# Side-chain changes in a minibinder against a Brevibacterium protein

The target was a maltokinase N-terminal cap domain-containing protein from Brevibacterium, or possibly one domain of it: MTESTGPEAAAGSAASAAAGAPAPSVAWPVRVTHDRAIAWLRRRVPGAAAVRAQLYHHPMLATSYEVRKRDGSASAHALVDLVGGRAYATEPWEHVAFVPLAEAEAACAAAISDPVRVLDDERGERAARDLVRSVLLRGRRLGPPGQLHPLREPLLFGKPNWWLTATKDGRPVEIILDGLTGRHYALTA

The starting design was a 67-residue minibinder: MILSLDKVFFRIAIDFFLSNKKIGETATLLIEDDDKIYELDVTKLGDGKYRIYKEGDKKKLEYLFYR

Structure prediction before any mutation:
């Protein structure tokens, strides 16, 4: 239950499998500004020095499907984490006004290299399809024969996060701040 | 199971956090949710997996993911 399954550890051993995978051309628009991220860090870690906020975009694949059922049809949605190699069945995402990634990065004072992918788009889409079928079979939502049709082309996008760094009492502080929700995930050494 | 988008984004942040760790390395992950701070020790495994050995930490992660 508490385990992540995916080819994360294979990043060093399967680097050639993801080599040449294109970077996202669009991004989910960031909601937390650079200055708000810095202000948050300074407030949360008093006395911190060398405070930086660096934006990165986590590559993800967004998919949606029409699902044929006994008594009609419905839609199903998945997002694929192309770095961690895992698909998630999700609520709808089609309403998001994705922006060009180059514009999103130009609007920010500091950007870093995006995380390295372990899945290309084809593997990501296959993982999404397999997951959606599995979820629907467990819920008995597929009619005979079970049919799952793409509603649109899979969308490769960057999910914005802030990599916050500082020094406190001579020790490094490293925090990931969600660029959309403002939730944070601190790292301690 | 269908996850809300914020839970998906939480999970991918953990994956990024662990991507630069060595297999067998344990790191302490601090998570703030609703002004509460949760601490849990996460151990990186091979093949893109991780494990939480402390039972209380497993429950913290389950609470954060499935509430």
């Amino acid at each position: 239950m508490t385990e992540s399954t995916g080819p994360e550890a294979a990043a060093g051993s399967a680097a050639s499998a993801a080599a040449g995978a294109p970077a996202p051309s669009v991004a989910w628009p960031v909601r937390v500004t650079h200055d708000r991220a810095i202000a948050w860090l300074r407030r949360r870690v008093p006395g911190a020095a060398a405070v930086r906020a660096q934006l990165y975009h986590h590559p993800m694949l967004a998919t949606s499907y029409e699902v044929r059922k006994r008594d009609g049809s419905a839609s199903a949605h998945a997002l694929v984490d192309l770095v961690g190699g895992r698909a998630y069945a999700t609520e709808p995402w089609e309403h998001v006004a994705f922006v060009p990634l180059a514009e999103a990065e130009a609007a920010c004072a500091a950007a870093i290299s995006d995380p390295v992918r372990v899945l290309d788009d084809e593997r990501g889409e296959r993982a999404a399809r397999d997951l959606v079928r599995s979820v629907l079979l467990r819920g008995r939502r597929l009619g005979p024969p079970g049919q799952l049709h793409p509603l649109r082309e899979p969308l490769l996008f960057g999910k914005p996060n802030w990599w916050l760094t500082a020094t406190k009492d001579g020790r490094p502080v490293e925090i990931i701040l969600d660029g959309l929700t403002g939730r944070h995930y601190a790292l301690t050494a | 199971m269908i996850l809300s988008l914020d839970k998906v984004f939480f999970r991918i942040a953990i994956d990024f956090f662990l991507s630069n760790k060595k297999i067998g390395e344990t790191a302490t992950l601090l998570i703030e949710d609703d002004d509460k701070i949760y601490e849990l020790d996460v151990t990186k495994l091979g093949d893109g997996k991780y494990r939480i050995y402390k039972e209380g930490d497993k429950k913290k992660l389950e609470y954060l993911f499935y509430r």

The site lay mainly on target β-strands and adjoining loops. The binder's first helix faced nonpolar side chains such as target Trp28, Met60, Tyr88 and Tyr185, while its first strand paired with the target backbone at Ala186 and Thr188. All structures and outcomes described here were predicted by a model, and none was measured experimentally.

Trial 1. I12K, F17Y and L29K together made the starting design less likely to bind, by the model. Binder Ile12 had rested against target His58, Met60, Asp81 and Lys159, binder Phe17 had met target Leu187, and binder Leu29 had only grazed the site. The variant could not be placed reliably. Putting charges at nonpolar positions may have been costly, but no single change could be blamed.

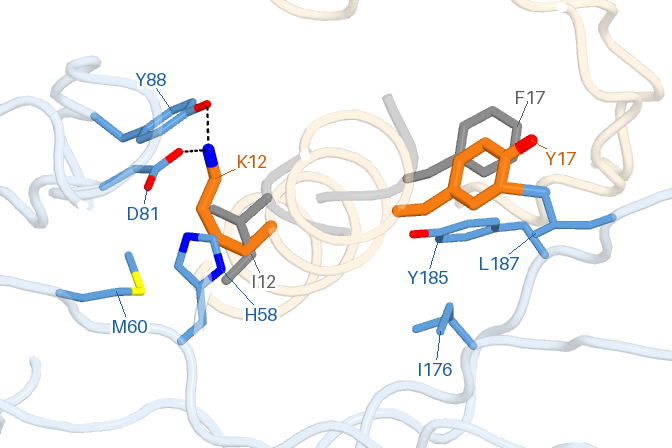
I12K and F17Y, with old side chains in gray, new ones in orange and target residues, including His58, Asp81 and Leu187, in blue. Only one of the repeated predictions is pictured each time, with dashes for its possible hydrogen bonds; some don't hold up in repeat predictions, and the text doesn't count them.

Trial 2. R11M, D15S and L64F were expected to help and were carried forward. Binder Arg11 had sat near target Arg86, and binder Asp15 near target Asp81, both pairings of like charge. Met11 kept the packing against target Tyr88, and Ser15 hydrogen-bonded to target Asp81, so relief of repulsion was a plausible explanation. Position 64 made no lasting contact. Elsewhere, binder Phe17 reached target Glu174 and Ile175, and binder Gly48 gained a backbone hydrogen bond with target Gly84.

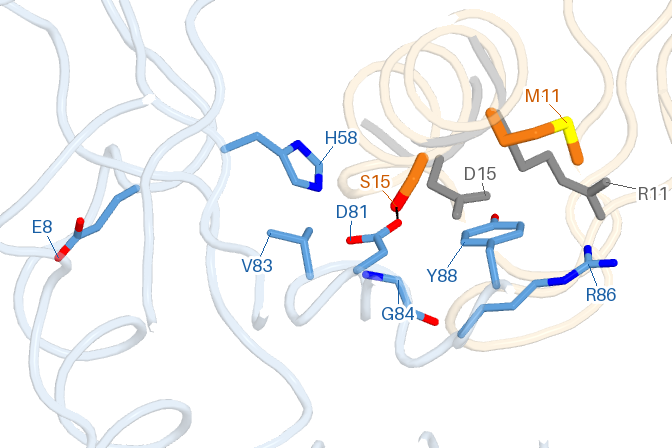
D15S and R11M beside target Asp81, Gly84, Arg86 and Tyr88.

Trial 3. With V8F and F16W, the model rated binding far less likely than for the best design so far. Binder Val8 had touched target Tyr88, and binder Phe16 had fitted among target Tyr56, Pro115 and Ile176. No dependable arrangement emerged for the variant, perhaps because one or both larger side chains lacked room.

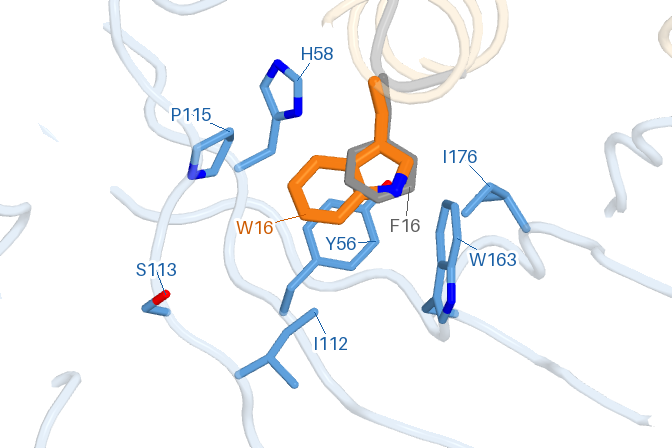
F16W with target Tyr56, Pro115, Trp163 and Ile176.

Trial 4. L3F, L29I and E32D made binding more likely, by the model, and were kept. Each retained its target partners: Phe3 lay against Tyr88 with backbone bonds to Ala89 and Glu91, Ile29 met Tyr185, and Asp32 touched His184 and formed a salt bridge with Arg44. Binder Phe17 lost target Ile175, and binder Leu30 its packing against target Ala186. These contacts did not explain the gain.

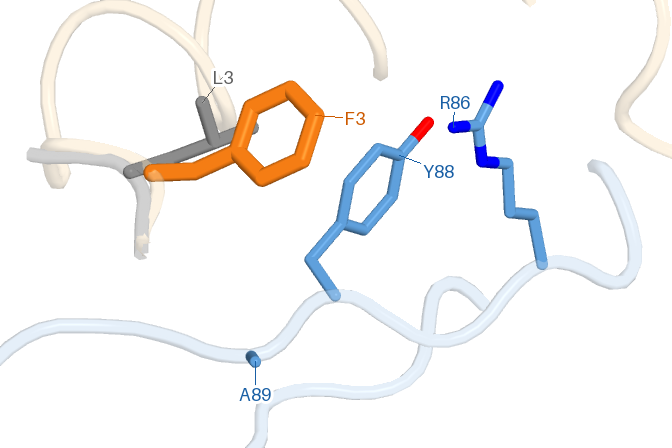
L3F near target Arg86, Tyr88 and Ala89.

Trial 5. The pair I29V and G48N was expected to hurt. Binder Val29 still met target Tyr185, and binder Ile37 gained contact with target Arg44. Binder Gly48's backbone bond to target Gly84 gave way to one from the asparagine side chain. Glycine's flexibility may have suited this loop, although the smaller residue at 29 could also have mattered.

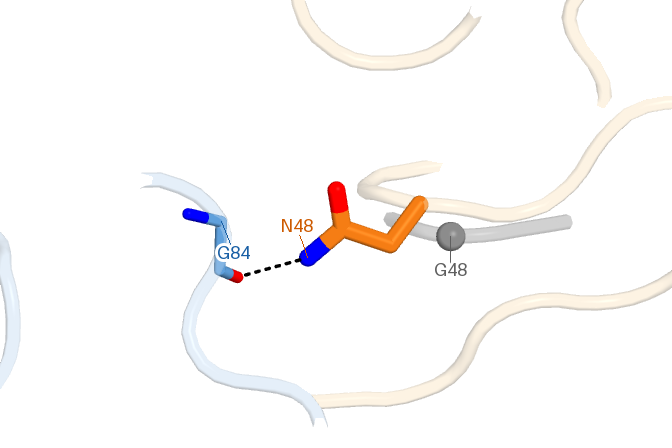
G48N beside target Gly84, with the old binder laid onto the new pose.

Trial 6. M1V, V8T and F16M left the design less likely to bind, by the model. Binder position 1 stayed marginal, and binder Thr8 touched target Leu79 as well as Tyr88. Binder Met16 kept target Tyr56 and Ile176 but exchanged Pro115 for Trp163. Binder Ser15 gained a bond to the backbone of target Gly84, while binder Ile12 lost target Lys159. Losing the aromatic ring, or placing a hydroxyl against a nonpolar surface, might have been responsible.

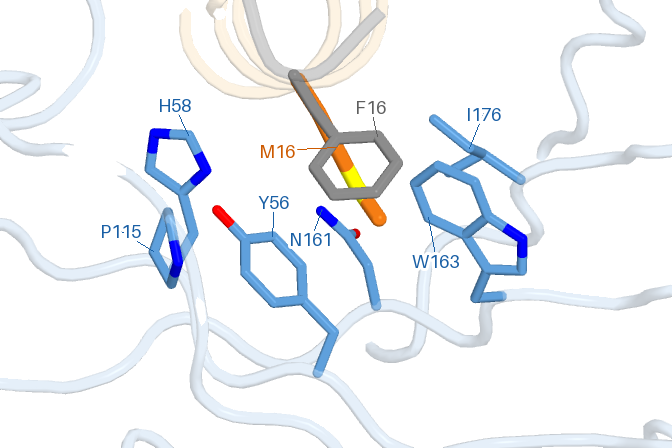
F16M among target Tyr56, Pro115, Trp163 and Ile176.

Trial 7. On its own, I12S was expected to hurt. Isoleucine had spanned target His58, Met60, Asp81 and Lys159, whereas serine reached only His58. Binder Leu5 and Val8 gained target Leu79, and binder Phe9 gained target Met60, but binder Ile31 lost target Tyr185. The small polar side chain probably left this part of the interface underfilled.

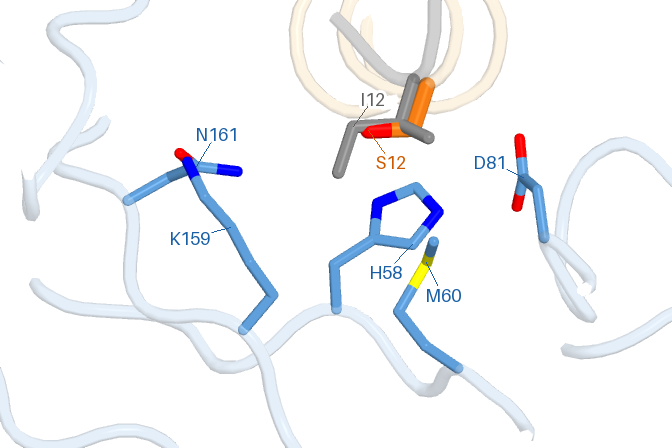
I12S facing target His58, Met60, Asp81 and Lys159.

Trial 8. S19E made the design less likely to bind, by the model. Binder Ser19 had brushed target Val83, and the glutamate found no stable partner. The binder shifted, gaining contacts with target Leu79 and Met60, while its Phe16, Phe17 and Leu30 lost packing against target Ile176, Tyr185 and Thr188, respectively. That displacement may have accounted for the loss.

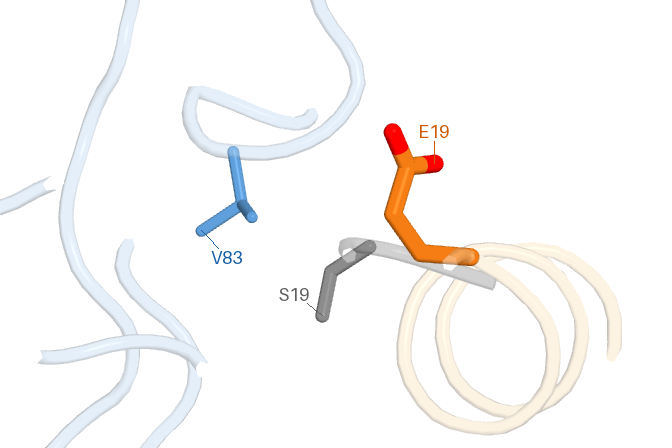
S19E near target Val83.

Trial 9. K49E was expected to help and became part of the best design so far. Neither residue held a steady contact with the target, so the contacts offered no explanation. The charge reversal might have acted through longer-range electrostatics or the binder's own fold.

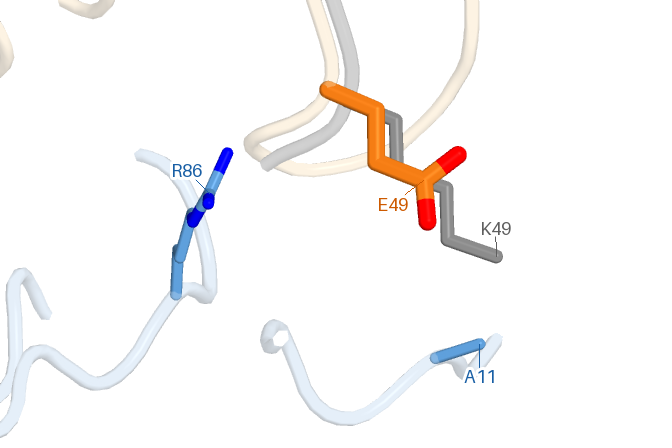
K49E with target Ala11 and Arg86.

Trial 10. Combining F9M, K54E and E55A made binding far less likely, by the model. Binder Met9 preserved the phenylalanine's contacts with target Trp28, Lys159 and Leu180 and added Met60, while binder positions 54 and 55 stayed off the interface. Binder Val8 gained target Leu79, and binder Asp33 formed a salt bridge with target Arg183. The contacts did not account for so large a drop.

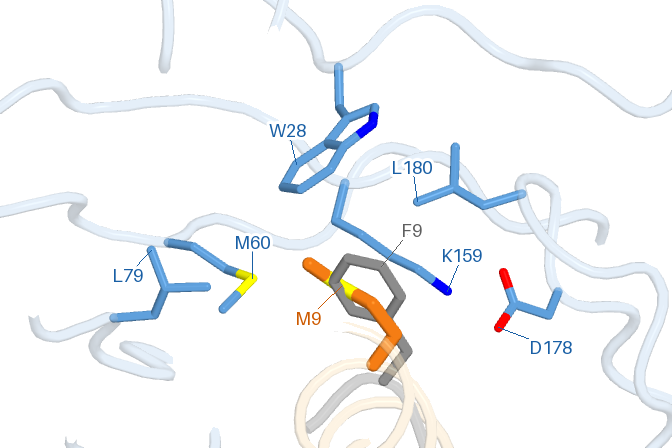
F9M among target Trp28, Met60, Lys159 and Leu180.

Trial 11. K54I alone was expected to hurt greatly. Binder Lys54 had made no persistent target contact, yet the variant could not be positioned with confidence. The lysine may have supported the binder's fold. Its replacement might therefore also have contributed in trial 10, leaving the effect of F9M unresolved.

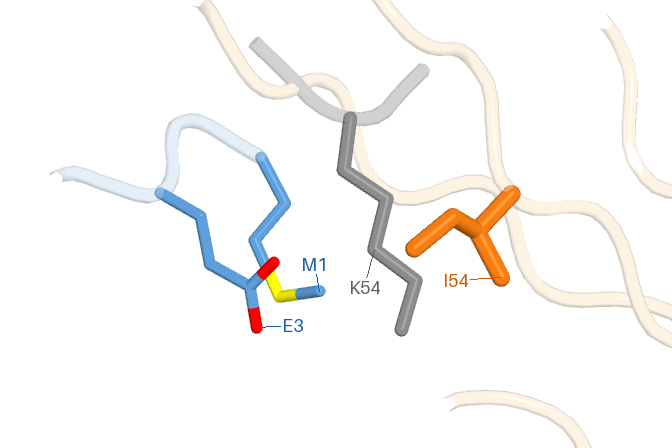
K54I with target Met1 and Glu3, the variant laid onto the earlier design's pose.

Trial 12. With A27W, the design was less likely to bind, by the model. Alanine had scarcely reached target Leu187, whereas tryptophan covered Leu187, Thr188 and Ala189. Binder Asp32 gained a hydrogen bond to target His184, but binder Ile29 lost target Tyr185. The bulky ring may have disturbed the seating of the strand.

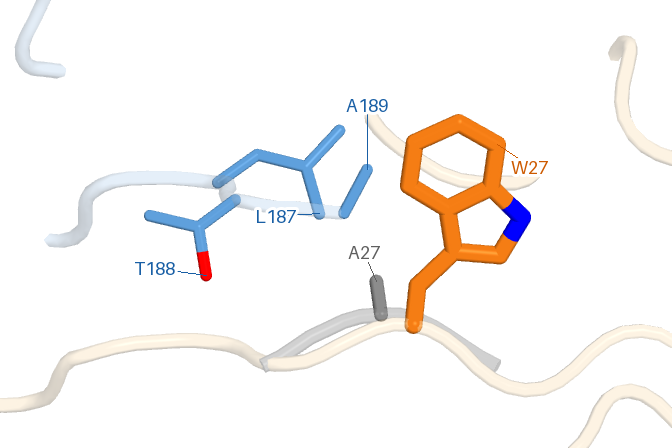
A27W alongside target Leu187, Thr188 and Ala189.

Trial 13. L30A and F65L were together expected to help, and both were retained. Binder Ala30 gave up the leucine's packing against target Thr188 but kept the backbone bond with target Ala186. Binder position 65 had no lasting contact before or after. Strand pairing apparently needed no large side chain at 30, although either change could have produced the gain.

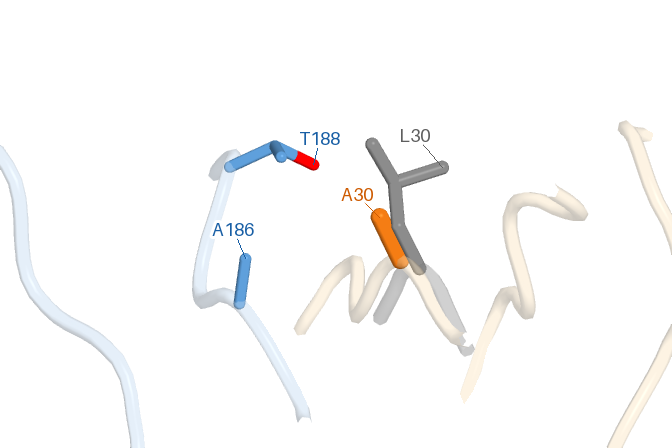
L30A beside target Ala186 and Thr188.

Trial 14. E39Y lowered the modelled likelihood of binding. Binder Glu39 had only skimmed target Thr188, and the tyrosine made no steady contact. Binder Gly48 lost a backbone hydrogen bond to target Arg86, suggesting an indirect effect.

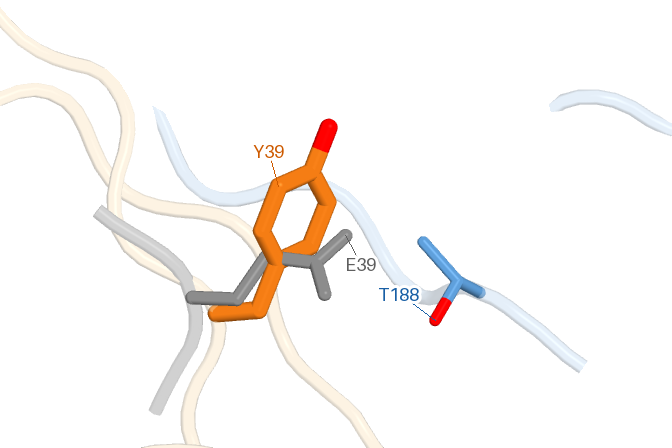
E39Y with target Thr188.

Trial 15. The change I12T was expected to hurt. Threonine, β-branched like isoleucine, held target His58, Met60 and Asp81 but lost Lys159. Binder Val8 and Phe9 gained target Leu79 and Met60, respectively. As with serine, a shorter, more polar side chain seemed a poorer fit.

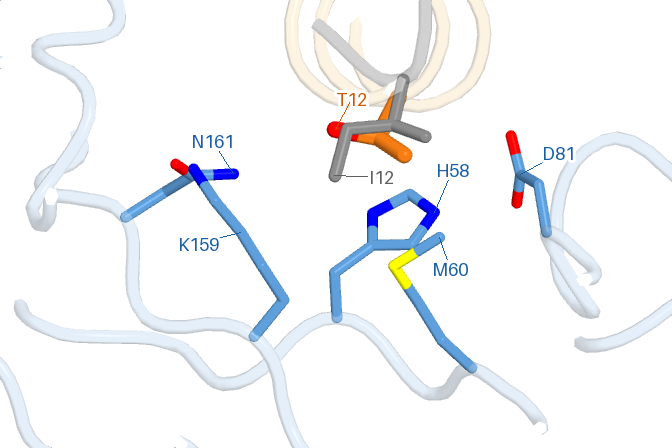
I12T facing target His58, Met60, Asp81 and Lys159.

Trial 16. I31V was, by the model, about as likely to bind as the best design so far, and it was not adopted. Both side chains lay against target Tyr185, so isoleucine's extra carbon appeared to matter little.

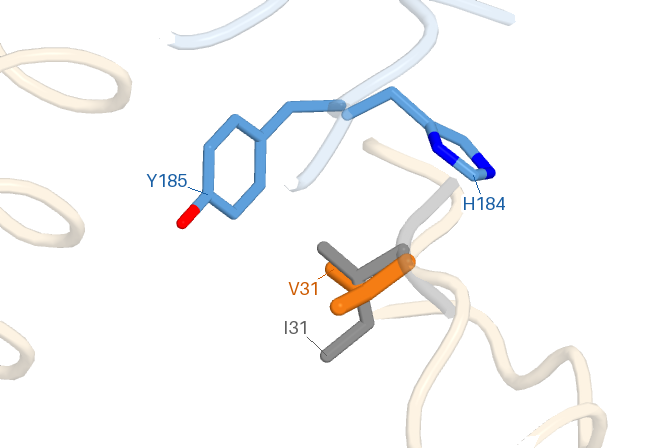
I31V next to target His184 and Tyr185.

The best design overall came from trial 13 and carried L3F, R11M, D15S, L29I, L30A, E32D, K49E, L64F and F65L. By the model, it was far more likely to bind than the starting design, and its interface was predicted with confidence.

Its sequence was: MIFSLDKVFFMIAISFFLSNKKIGETATIAIDDDDKIYELDVTKLGDGEYRIYKEGDKKKLEYFLYR

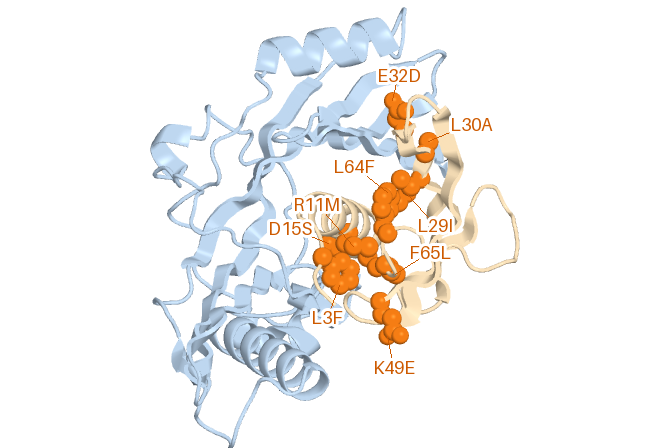
The final complex, with the target in pale blue, the binder in pale orange and side chains that differ from the start as orange spheres.

The predictions favored a nonpolar helix face beside a paired strand. On the binder helix, Ile12 against target His58 and Met60 had the most direct support. Aromatic rings occupied the neighboring patches, with binder Phe9 at target Trp28, Phe16 at target Tyr56 and Ile176, and Phe17 at target Tyr185 and Leu187, though these were varied only in combination. Binder Phe3, Val8 and Met11 covered target Tyr88, and uncharged residues at 11 and 15 were favored, as part of a joint change, over charges matching target Arg86 and Asp81.

On the binder strand, the favored arrangement used backbone bonds from Thr28 and Ala30, with aliphatic side chains at 29 and 31 against target Tyr185. The predictions also favored Glu49, Lys54 and, less certainly, Gly48 in the binder. They disfavored small polar residues at 12, glutamate at 19, tryptophan at 27, tyrosine at 39, and enlarging positions 8 and 16 together.